Engineer: The target is an archaeal DUF1858 domain-containing protein.

Target sequence: MAKKAAKLITKDMLIGDIVVKYPHAVQVLIENGFHCIGCSISPYETLEQGSAMHGWDEKQFEEIIEAMNKIAEAEVKAQKAMEKKRKI

Starting minibinder: SPRSKKDQDFMDFIIGMYDSQGAHIAREEKDEEKLEEVRRAYEEVVRNYDLSDEDKRELLDEIRRHYEKYKKEVNQ

Co-folded model of the target and the binder:
């Protein structure tokens, strides 16, 4: 049973995969201090694992994922619009 | 002018992330095509971030140096 509300970026997605698929969305991670003093973030951690290392509360984490998805969805929508123009 | 702490933190983040991912691809996956795809993605992140042109060039050059190192490791 597929859900219509499936997001492009989810908490169980690897950070390195997000960089490859949605590089524009990564800026949101950086602007919210997605690095910590005395530790490093691995591209082989999930967003949820990285969030725990940065101490984001649940509300902050959800807001960041939502912002990333807005950017990712806008990129996909723009790309589809370009593909439609090219066919015409 | 001196680089801000915010900008230095960004550059350190990008290099650390890319270094970890590139090394893994080169050493464990041995996938040159994926190594190049990942490099292009990190370069796109750099180009979108609000850095001076000098800082962008420096960071892009460092990414390329890491890429060439890992590309050599893939082909050994």
């Amino acid at each position: 049973m597929a859900k219509k509300a499936a997001k492009l970026i989810t908490k169980d997605m690897l950070i390195g995969d997000i960089v490859v698929k949605y590089p524009h969305a990564v800026q949101v991670l950086i602007e919210n201090g997605f690095h910590c003093i005395g530790c490093s973030i691995s591209p082989y951690e999930t967003l949820e694992q990285g969030s725990a290392m940065h101490g984001w509360d649940e509300k902050q984490f959800e807001e960041i994922i939502e912002a990333m998805n807005k950017i990712a969805e806008a990129e996909v929508k723009a790309q589809k619009a370009m593909e439609k123009k090219r066919k015409i | 002018s001196p680089r801000s702490k915010k900008d230095q933190d960004f550059m350190d983040f990008i290099i650390g992330m890319y270094d970890s991912q590139g090394a893994h691809i080169a050493r464990e996956e041995k996938d040159e095509e994926k190594l190049e795809e990942v490099r292009r993605a990190y370069e796109e992140v750099v180009r979108n971030y609000d850095l001076s042109d000098e800082d962008k060039r420096e960071l892009l050059d460092e990414i390329r140096r890491h890429y060439e190192k890992y590309k050599k490791e893939v082909n050994q």

All structures and binding outcomes here are computed predictions, not measurements.

How does the first trial, I25F/E29D/Y42M, fare?

Analyst: It ranks worse than the start. On the binder's first helix, F25 rests against target Y44, which I25 only grazed, while position 29 loses its faint contact there. On the second helix, M42 keeps the tyrosine's contact with target V19. The binder shifts, and other contacts with the target's S42–Y44 loop disappear, perhaps outweighing the gains.

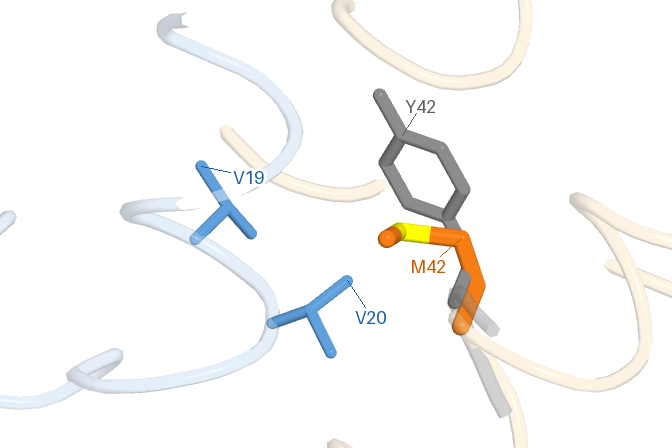
Y42M near target V19 and V20, with the old binder overlaid on the new pose (old side chain gray, new orange, target blue). These views use one predicted model apiece and draw its polar contacts as dashes; a bond that most other predictions lack is treated as absent in the text.

Engineer: What about F13R/E44R?

Analyst: It is predicted to bind far worse than the start, and cannot be placed reliably. Binder F13 lay against target I30, F34 and I41, while E44 hydrogen-bonded to target H24. Arginine plausibly suits neither that greasy patch nor the acid's role.

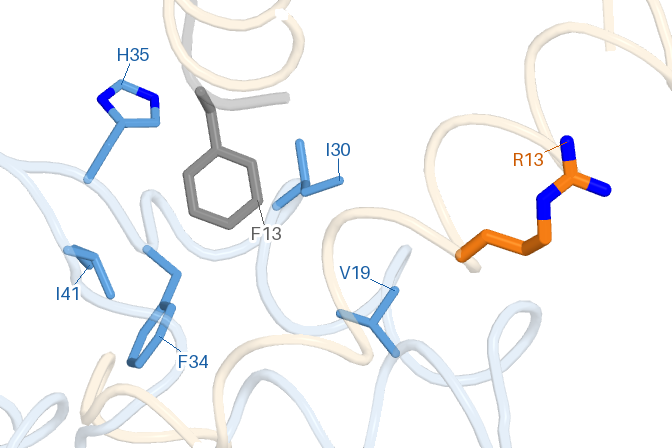
F13R overlaid on the earlier pose, near target I30, F34 and I41.

Engineer: And D9G/F13W/E37T?

Analyst: This ranks better and becomes the running best. Binder W13 keeps target I30 and F34, gives up I41, and reaches V26 and H35. G9 and T37 only brush target H35 and V20, respectively, which their predecessors pressed against. The larger ring may cover the patch better, with glycine making room, but no replacement is tested alone.

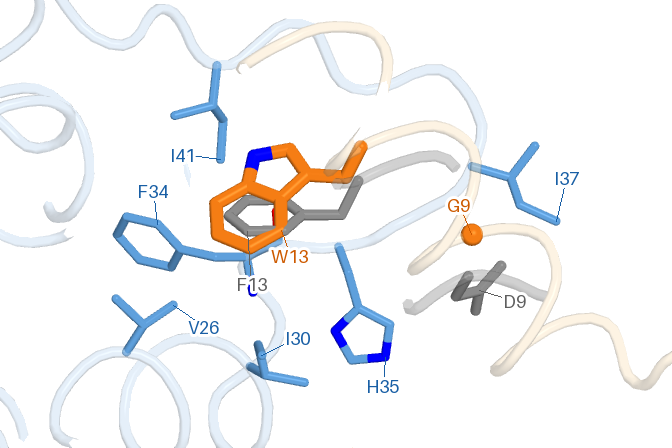
F13W and D9G with target V26, I30, F34 and H35.

Engineer: From that design, what does W13F/Q21M do?

Analyst: It is expected to hurt. Binder F13 reaches target V19 but loses H35, position 21 trades target G16 for Y44, and the pose moves. That fits a preference for tryptophan, though methionine may share the blame.

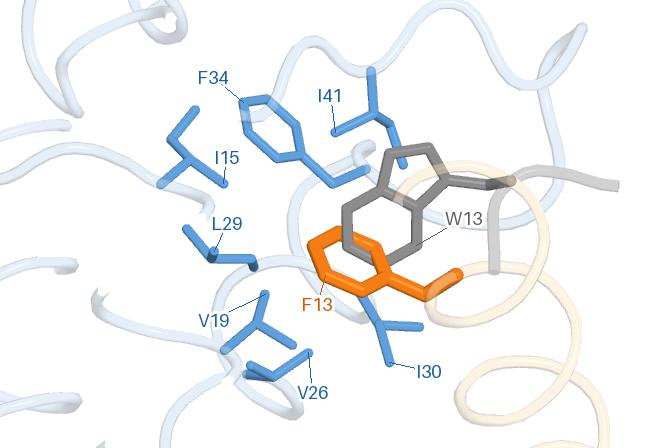
W13F among target V19, V26, I30 and F34.

Engineer: How does K5R/Y42Q compare?

Analyst: It ranks far worse than the running best. Binder R5 meets target I37 as lysine did, but Q42 hardly reaches target V19, and neighboring binder A41 loses it too. Removing the ring may loosen this hydrophobic contact.

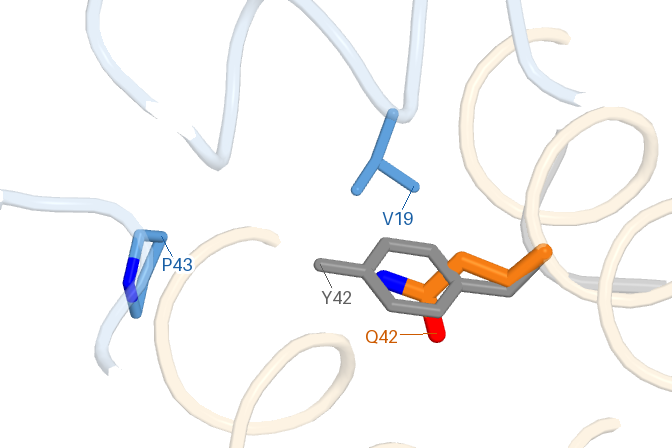
Y42Q beside target V19 and P43.

Engineer: What happens with K5Q/Q21V?

Analyst: Binding becomes far less likely, by the model, with no dependable placement. Binder K5 touched target I37, and Q21 lay against target G16 and P43. Valine is shorter and less comfortable in a helix, which could contribute.

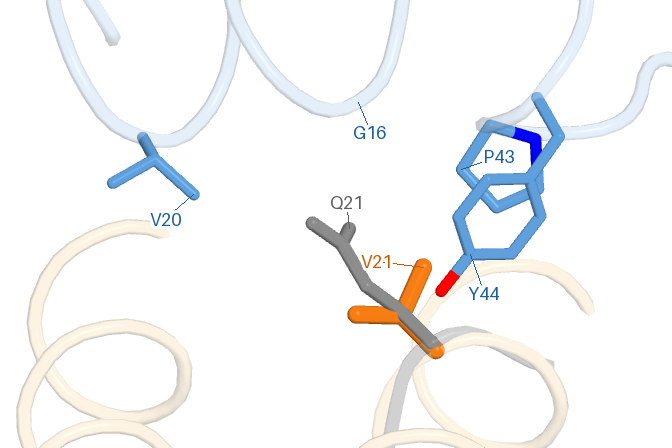
Q21V overlaid on the earlier pose, near target G16 and P43.

Engineer: And Q8A/Y49I?

Analyst: It ranks about the same, so the running best stays. Binder position 8 makes no lasting contact either way. In the binder's loop, I49 meets target I30 as tyrosine did, suggesting that this contact needs no ring.

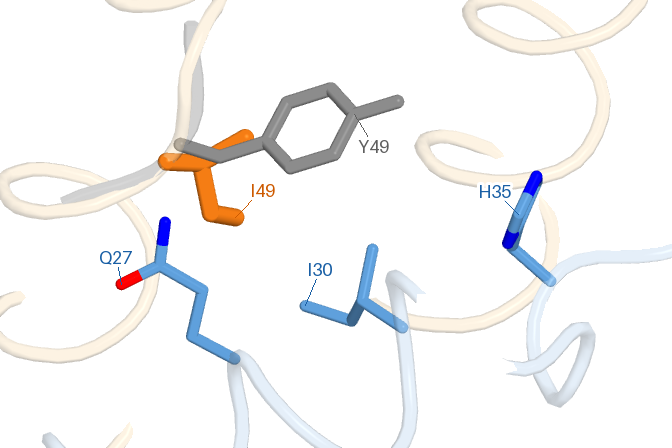
Y49I near target Q27, I30 and H35.

Engineer: What does Q8W/G9I/Y42F give?

Analyst: A design predicted to bind far worse. Binder W8 finds no steady partner, and F42 retains target V19. I9 now leans on target I37, but binder F10 and W13 both lose target H35. Bulk at position 9 may keep those rings from settling.

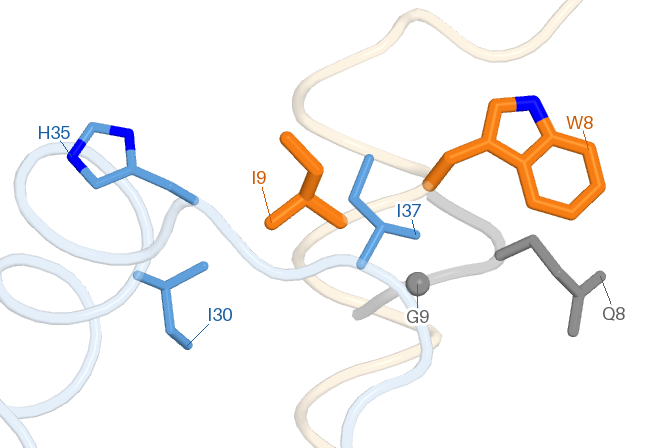
G9I and Q8W with target I30, H35 and I37.

Engineer: How about A41N/Y42R?

Analyst: It ranks far worse, and its position on the target is uncertain. Binder A41 sat against target V19 and V20, with Y42 also on V19. Polar and charged groups are probably poor partners for those valines.

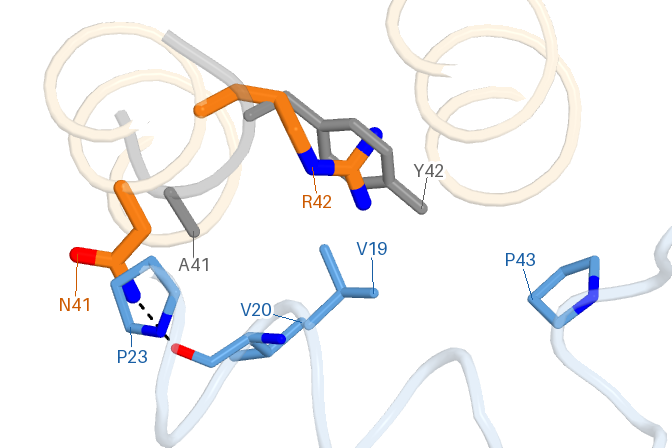
A41N and Y42R near target V19 and V20.

Engineer: And W13F/Y42L/N48Q?

Analyst: Together they are expected to hurt greatly. Binder Q48 hydrogen-bonds to target H24 and the P23 backbone, where asparagine made only glancing contact, and L42 keeps target V19. However, position 13 loses target F34 and H35 while gaining I41. The new bonds apparently cannot offset the other changes.

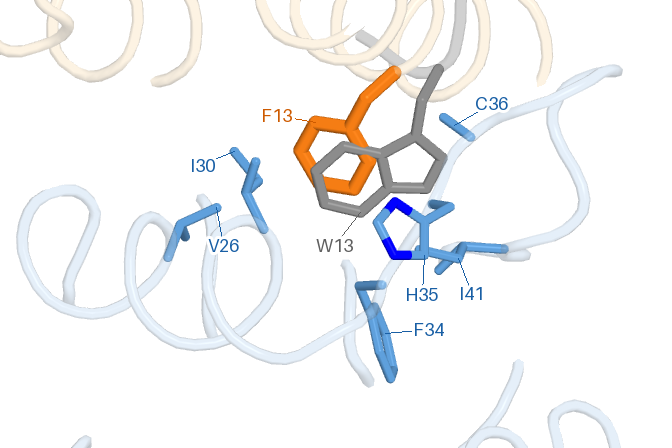
W13F with target V26, I30, F34, H35 and I41.

Engineer: What comes of K6I/V38I?

Analyst: By the model, it is far less likely to bind, and no trustworthy arrangement emerges. Binder K6 skimmed target H35, and V38 rested on target V20. Those contacts do not explain so large a drop.

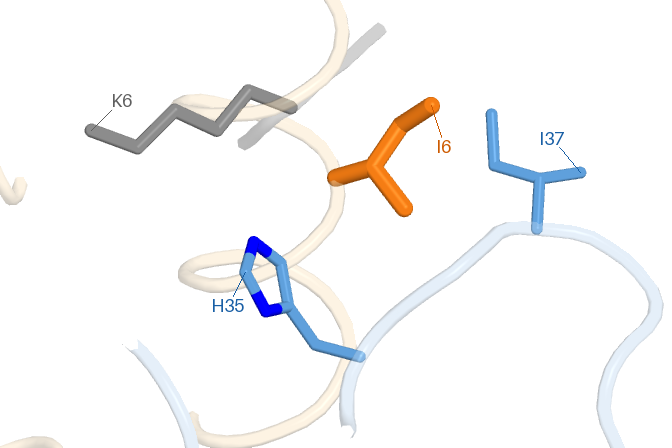
K6I overlaid on the earlier pose, near target H35 and I37.

Engineer: What about M17E/Y49L?

Analyst: It ranks far worse, without a reliable structure. Binder M17 lay along target S42 and P43, and Y49 against target I30. Since position 49 tolerated isoleucine, burying a charge at 17 is the likelier cause, though leucine is not cleared.

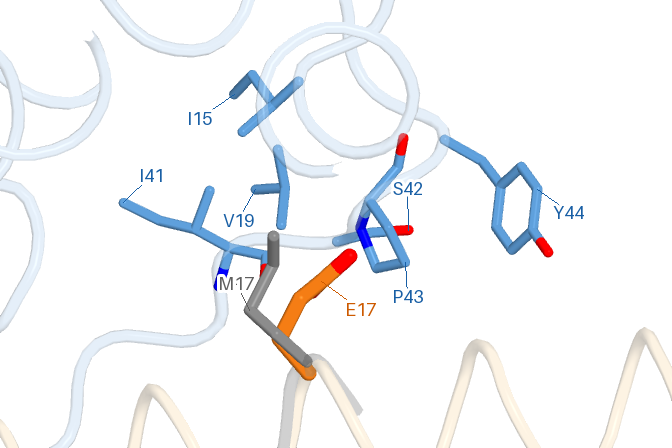
M17E overlaid on the earlier pose, near target I15, S42 and P43.

Engineer: And K6E/Y49R?

Analyst: Predicted binding is far worse, and the new contacts cannot be read with confidence. Arginine would put a charge where tyrosine met hydrophobic target I30, while K6E reverses a charge near target H35. Either could matter.

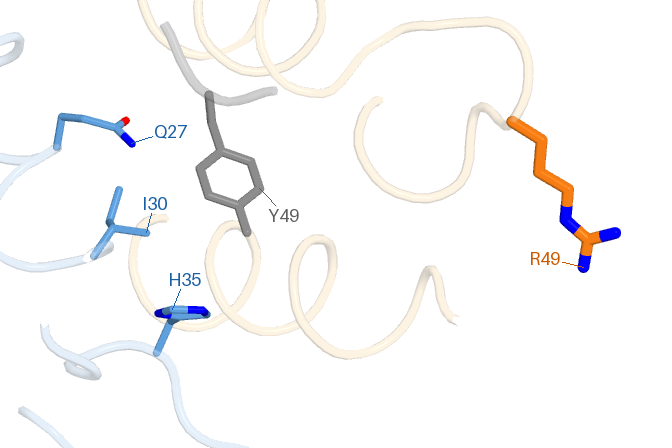
Y49R overlaid on the earlier pose, near target Q27 and I30.

Engineer: How does Y42E/E44R/Y49L fare?

Analyst: It ranks far worse, leaving the binding geometry unresolved. The original side chains met target V19, P23, H24 and I30. An acid beside that valine and the removal of binder E44's hydrogen bond to target H24 are both plausible costs.

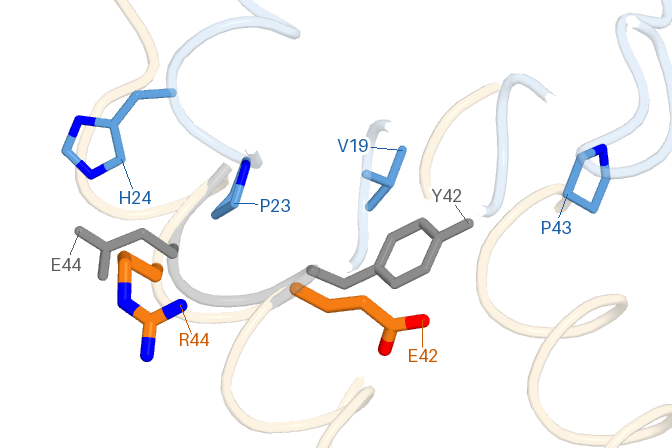
E44R and Y42E overlaid on the earlier pose, near target V19, P23 and H24.

Engineer: What does F10Y/Q21E/V45A do?

Analyst: It is expected to hurt badly. Binder Y10 keeps target I30 but loses H35, and position 21 moves from target G16 and P43 to Y44. A45 keeps target P23 but exchanges V26 for V20. The whole binder shifts, so the cause is hard to assign.

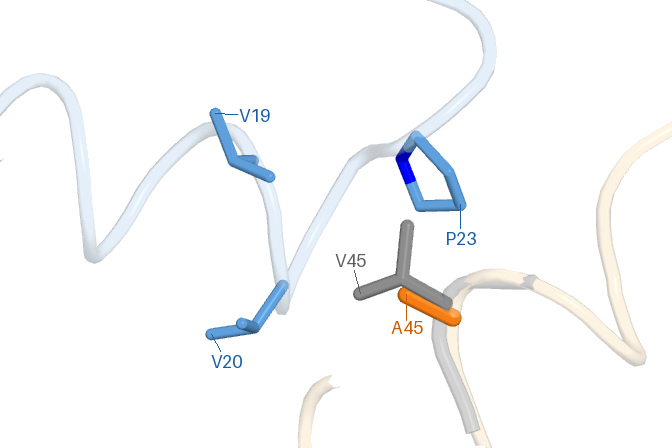
V45A near target V19, V20 and P23, with the old binder overlaid on the new pose.

Engineer: And S20E/N48D?

Analyst: It is predicted to bind better and becomes the running best. Binder S20 touched target P43, whereas E20 extends along target S42, P43 and Y44 and hydrogen-bonds to S42. Binder D48 turns a glancing contact with target H24 into a hydrogen bond, as binder E44 lets go of it. Both acids appear to find suitable donors, though their contributions cannot be separated.

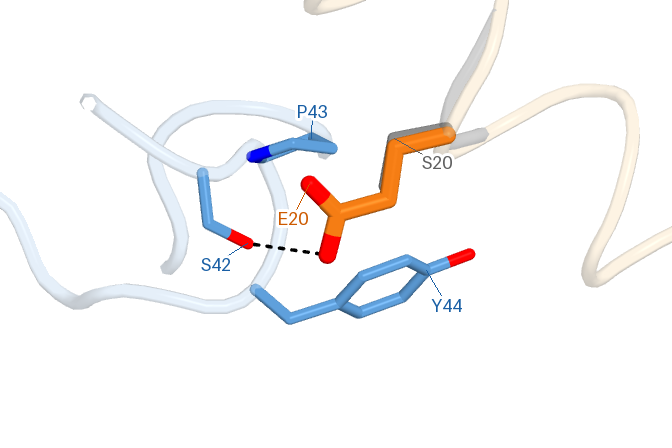
S20E beside target S42, P43 and Y44.

Engineer: Which design is best overall?

Analyst: The one carrying D9G/F13W/S20E/E37T/N48D, which ranks far better than the start and has a confidently predicted interface.

Its sequence: SPRSKKDQGFMDWIIGMYDEQGAHIAREEKDEEKLETVRRAYEEVVRDYDLSDEDKRELLDEIRRHYEKYKKEVNQ

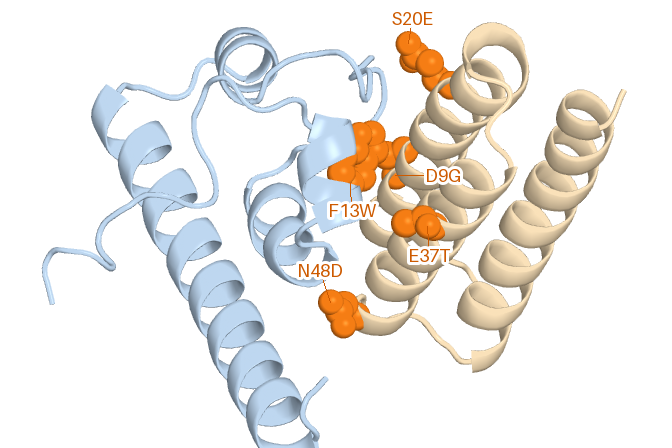
The final complex, with the target pale blue, the binder pale orange and the changed side chains as orange spheres.

Engineer: So what does this target want from a binder?

Analyst: The predictions favor a hydrophobic center with hydrogen bonds at its edges. On the binder's first helix, that means aromatic F10 against target I30, a large ring at 13 across target V26, I30, F34 and H35, and little bulk at 9. Flexible, uncharged M17 and Q21 meet the target around P43.

On the second helix, they favor compact V38 and A41 with Y42 over target V19 and V20, and V45 against target P23 and V26. Binder position 49 accepts tyrosine or isoleucine against target I30. At the edges, acids at binder 20 and 48 pair with target S42 and H24.

They disfavor designs that put charge at binder 13, 17, 42 or 49, or arginine at 44, and every design replacing binder Q21 or Y42 ranks worse. Because the replacements always come in groups, each single-position preference remains an inference.